The starting design is a nanobody that lies against a largely helical face of a bacterial transcriptional activator domain-containing protein from Candidatus Sungbacteria.

Target: MTLWHRTLSGERWATFSASKQVLMIGTELMRGQRWQELGDDEEARRSSERALELIDLTVADNRWRGKRVSLLRLRESLAEAYLNPREKPFRVLYERSLELASTGHDLDPG

Starting nanobody: QVQLVESGGGLVQPGRSLRLSCAASGYISDIDMVAWYRQAPGKQRELVASIIGDDNTFYADSVKGRFTISRDNGKNTVYLQMNSLKPEDTAVYYCNVVDDDYWGQGTQVTVSS

Residues are numbered sequentially along each chain, not by an antibody scheme. The nanobody's CDR1 and CDR3 loops form salt bridges: D30 with target R34, D32 and D99 with target R31, and D101 with target R12. Its M33, L47, I52, F58 and V98 cover a more hydrophobic patch that includes target L23, M30, Y94 and L98.

All structures and binding outcomes here are computed, with none measured. Each variant mutates the current lead, initially the starting nanobody, and is compared with it.

## Positions 30 and 56

What does D30→Y + N56→S do? It ranks worse. In CDR1, D30 pairs with target R34, while N56 in CDR2 rests on target M30 and hydrogen-bonds to target R91. Tyrosine lacks the charge and serine has less reach, but the variant has no reliable pose to show which matters.

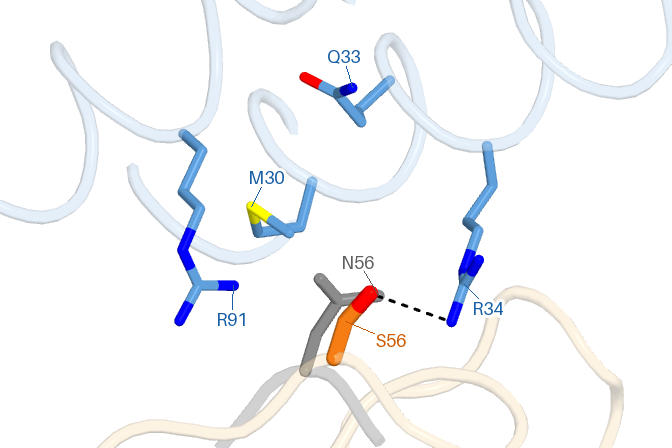
N56→S near target M30, Q33, R34 and R91, with the old side chain gray, the new one orange and target residues blue. Throughout, dashed lines are the polar contacts of just the one model drawn; the text follows the consensus of the predictions, so the two can differ.

## Positions 100 and 101

How does CDR3 respond to D100→F + D101→Q? The pair is predicted to impair binding. D100 hydrogen-bonds through the backbone to target K20, and D101 pairs with target R12. The new contacts are uncertain, though removing two acids plausibly weakens attraction to this basic patch.

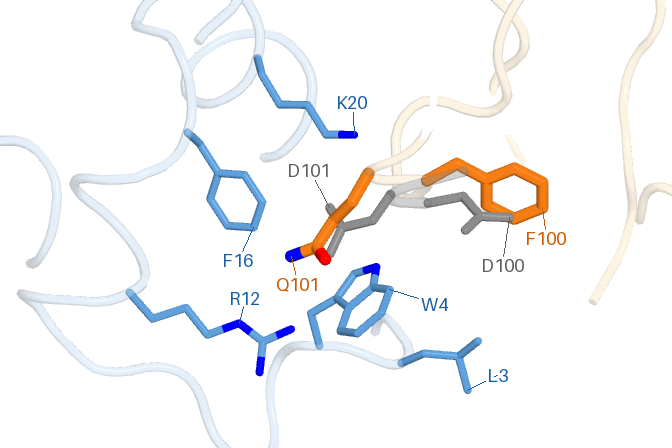
D100→F + D101→Q beside target W4, R12, F16 and K20.

## Positions 58 and 98

What comes of enlarging two hydrophobic residues with F58→W + V98→I? This is expected to be a much weaker binder. F58 in CDR2 lies against target R91, Y94, E95 and L98, and V98 in CDR3 against target L23 and M24. No convincing pose emerges, and crowding at either site could be why.

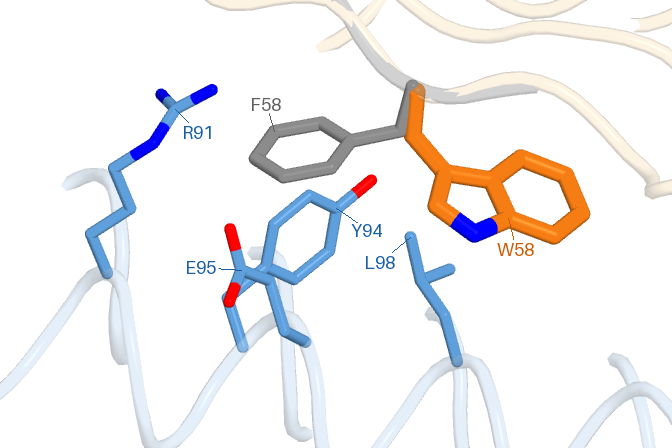
F58→W, overlaid on the earlier design's pose, with target R91, Y94, E95 and L98.

## Positions 32 and 101

How do aromatics fare in D32→W + D101→Y? The variant ranks far worse. Neither ring can reproduce the aspartates' salt bridges to target R31 and R12, and the nanobody cannot be placed reliably. Either mutation, or both, may be responsible.

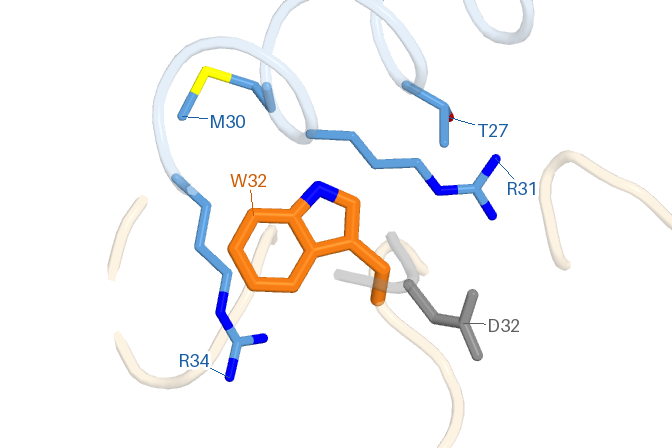
D32→W among target T27, M30, R31 and R34.

## Position 32

And D32→G alone? It is computed to be strongly unfavorable. The side chain that pairs with target R31 disappears, and the pose becomes uncertain. The cost may come from losing negative charge near the arginine, or from glycine loosening CDR1.

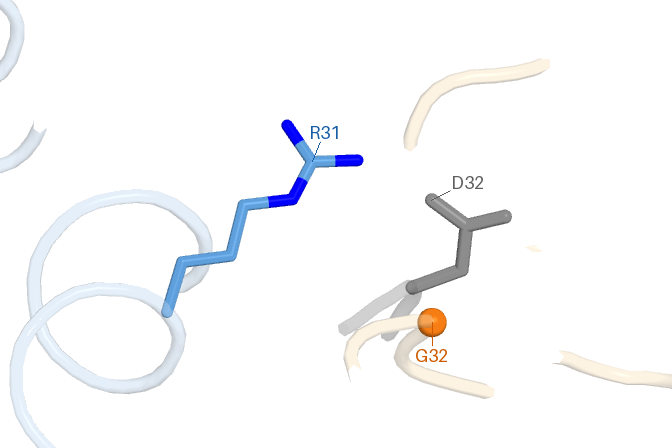
D32→G next to target R31.

## Position 35

What happens with A35→L in CDR1? It is predicted to be very harmful. Alanine only grazes target L23, and leucine yields no dependable pose. A larger side chain may disturb the nanobody's own packing or hold the target away.

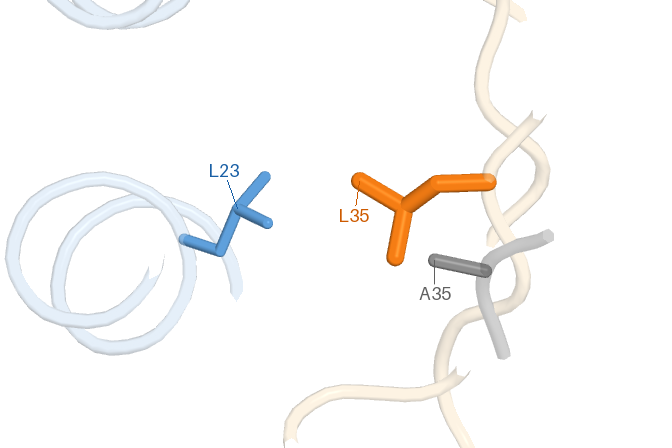
A35→L beside target L23.

## Position 31

What is the effect of I31→D in CDR1? It is predicted to improve binding, and the variant becomes the current lead. Isoleucine leans on target R34 and W35. Aspartate instead forms a salt bridge with target R34 and presses against target R31, keeping the backbone hydrogen bond there. An acid seems to suit this arginine-rich spot.

Other contacts shift too. Nanobody M33 gains target L23 and I52 gains target T27, while D30 gives up target R34, Y37 leaves target L23, and F58 leaves target R91.

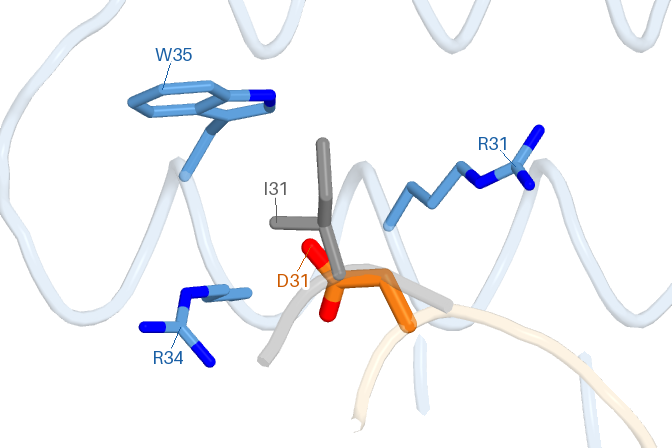
I31→D with target R31, R34 and W35.

## Positions 52 and 99

Where does I52→E + D99→E land? Far below the current lead in the ranking. I52 in CDR2 covers target T27 and M30, while D99 pairs with target R31 close to the like-charged target E28. Burying a charge at 52 could be costly, but the mutations come together and the new contacts are unresolved.

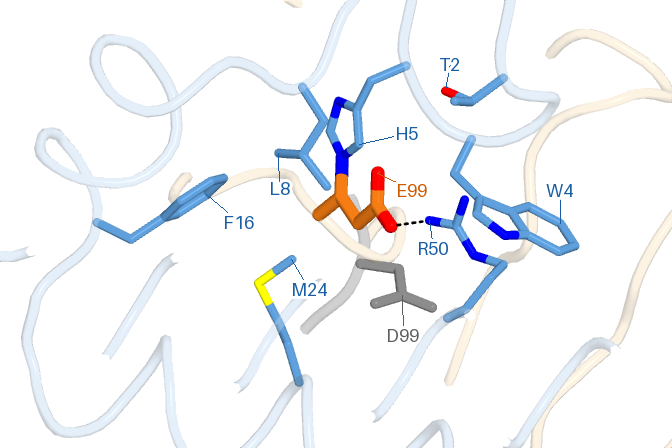
D99→E with target residues including W4, H5, F16 and M24.

## Position 57

Does T57→R in CDR2 make a difference? It is predicted to be harmless but no help, and is not kept. Threonine just brushes target L98, and arginine makes no lasting contact, suggesting a position at the rim of the interface.

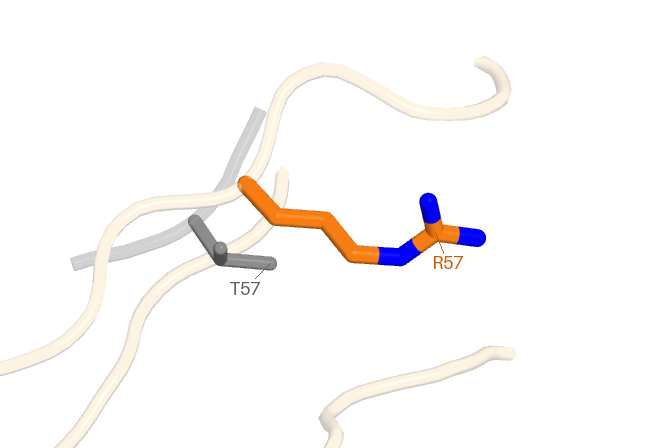
T57→R, with no target residue near enough to draw.

## Positions 57 and 101

What about T57→N + D101→W? A much weaker binder is expected. T57 hardly meets the target, whereas D101 in the current lead forms salt bridges with target R12 and K20. Losing those is the likelier cause, although the pair gives no trustworthy pose to confirm it.

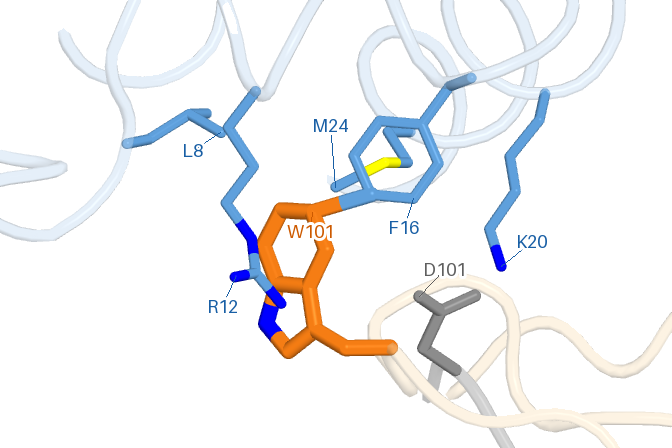
D101→W near target L8, R12, F16, K20 and M24.

## Positions 98 and 101

How does V98→L + D101→G compare? It ranks far worse. V98 sits on target L23 and M24 with a backbone hydrogen bond to target K20, which D101 also engages. The binding mode becomes unclear, perhaps because this stretch of CDR3 changes in both shape and charge.

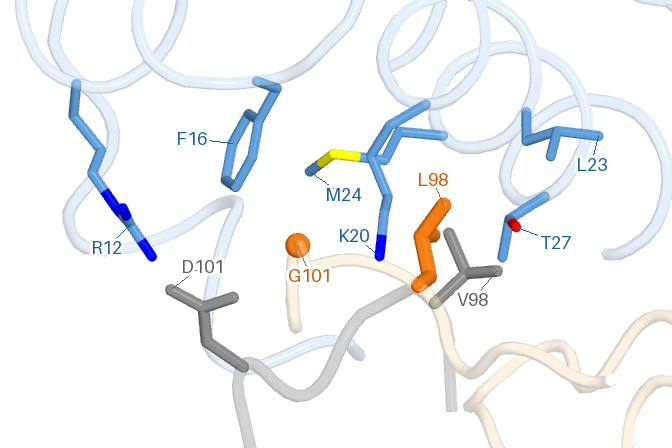
V98→L + D101→G facing target R12, K20, L23 and M24.

## Positions 33 and 99

What follows from M33→F + D99→E? The combination is computed to be highly unfavorable. M33 in CDR1 fits among target L23, T27 and Y94, and D99 pairs with target R31. A rigid ring may not fit where flexible methionine does, but no firm pose is found and neither mutation is isolated.

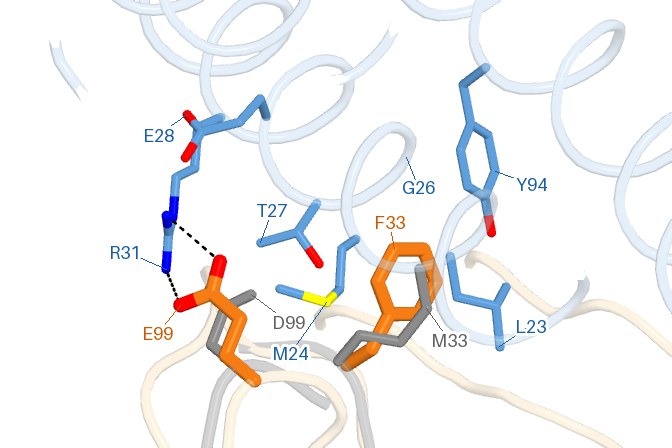
M33→F + D99→E with target L23, T27, E28, R31 and Y94.

## Position 50

How does S50→E in CDR2 turn out? It is predicted to impair binding severely. In the current lead, this serine lies against target L23. Glutamate's placement is unresolved, but a longer, charged side chain probably makes a poor neighbor for leucine.

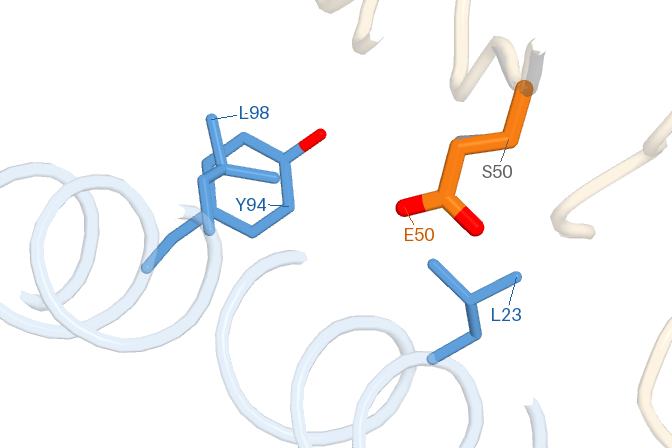
S50→E, superimposed on the earlier design's pose, with target L23, Y94 and L98.

## Position 98

What does V98→L do by itself? It ranks far worse. Valine nestles against target L23 and M24, whereas leucine gives no credible pose. The mutation is thus predicted to be damaging even with D101 intact, which suggests that size and branching matter here as well as hydrophobicity.

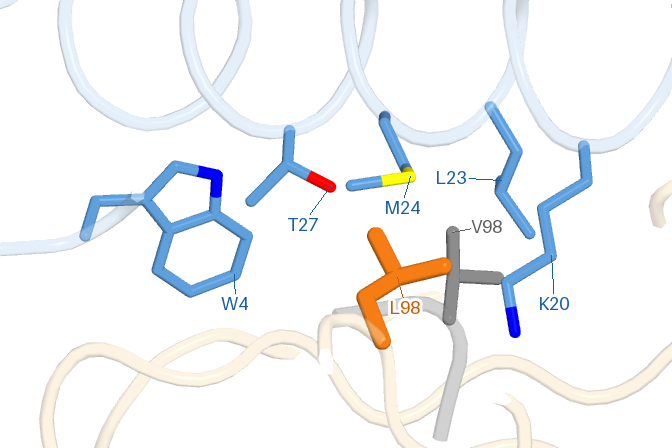
V98→L among target W4, K20, L23, M24 and T27.

## Positions 31 and 32

How does CDR1 take D31→Y + D32→M? The pair is predicted to be harmful. Tyrosine keeps the backbone hydrogen bond to target R31 and spreads over target R31, R34 and W35, while methionine finds no stable partner. The salt bridges from these positions to target R34 and R31 vanish, and the added packing apparently does not compensate.

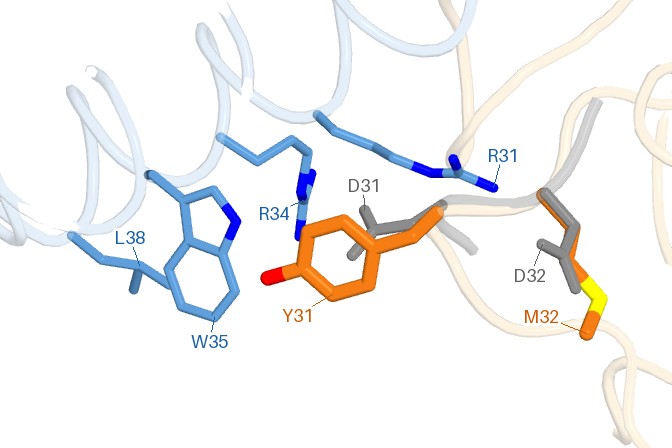
D31→Y + D32→M beside target R31, R34, W35 and L38.

## Position 58

What changes with F58→I? The variant is expected to be a weaker binder. In the current lead, phenylalanine spans target L98, A101 and S102, whereas isoleucine meets target Y94 and L98. Nanobody M33 trades target L23 for target M30, Y37 and L47 gain packing, and D31 and I52 lose some. The ring may therefore help seat the whole nanobody.

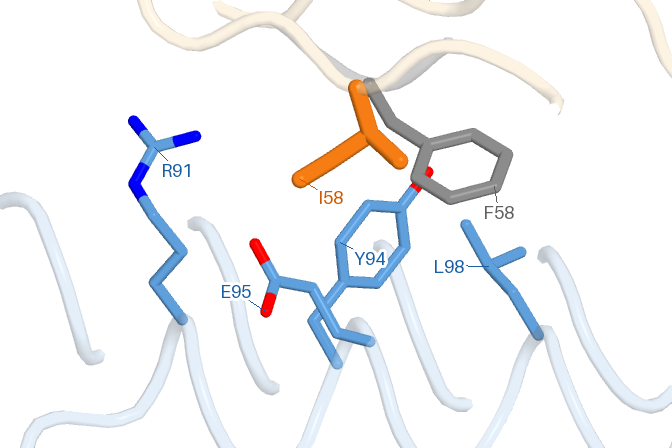
F58→I, with the old binder laid onto the new pose, near target R91, Y94, E95 and L98.

## Positions 32 and 99

What does lengthening two acids with D32→E + D99→E bring? It ranks better and becomes the current lead. E32 only skims target R31, where aspartate forms a salt bridge. E99 keeps its position's bridge to target R31 and remains near target E28, while nanobody D31 switches its bridge from target R34 to target R31. Charge is preserved, but these contacts do not readily explain the gain, and neither mutation can take sole credit.

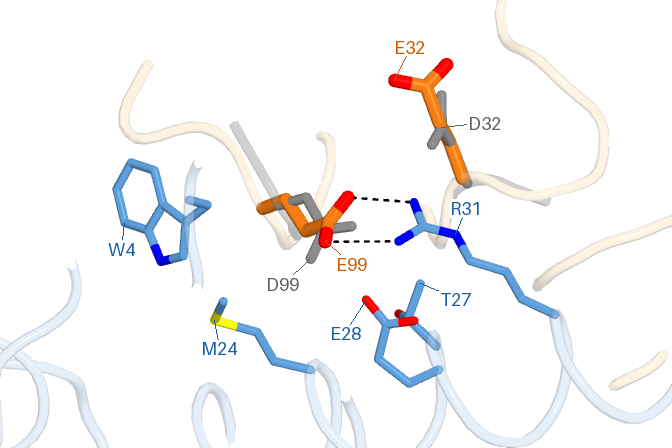
D32→E + D99→E with target M24, T27, E28 and R31.

## The resulting design

The best design carries I31→D + D32→E + D99→E. It ranks far better than the start, and its interface is predicted with moderate confidence.

Final nanobody: QVQLVESGGGLVQPGRSLRLSCAASGYISDDEMVAWYRQAPGKQRELVASIIGDDNTFYADSVKGRFTISRDNGKNTVYLQMNSLKPEDTAVYYCNVVEDDYWGQGTQVTVSS

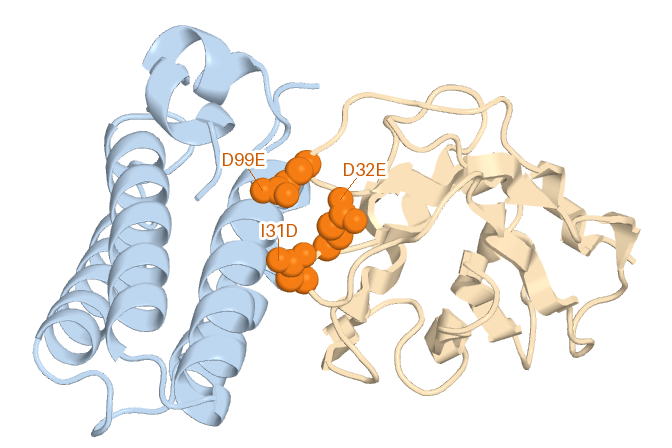
The final complex, with the target pale blue, the binder pale orange and side chains that differ from the start as orange spheres.

The predictions favor acids facing the target's basic residues: D31 and E99 at target R31, and D101 at target R12 and K20, supported by backbone hydrogen bonds from V98 and D100 to target K20. Position 32 also does best as an acid, even without a direct salt bridge. Every variant that removes an acid ranks worse, although most carry a second mutation.

On the hydrophobic patch, the predictions favor close fit. Nanobody M33, L47, a small S50 and V98 gather around target L23, I52 and N56 cover target M30, and the F58 ring lies on target L98, A101 and S102. The clearest things to avoid are glycine at 32, leucine at 35 or 98, glutamate at 50 and isoleucine at 58. Paired mutations also caution against a ring at 33, a charge at 52 and a larger ring at 58.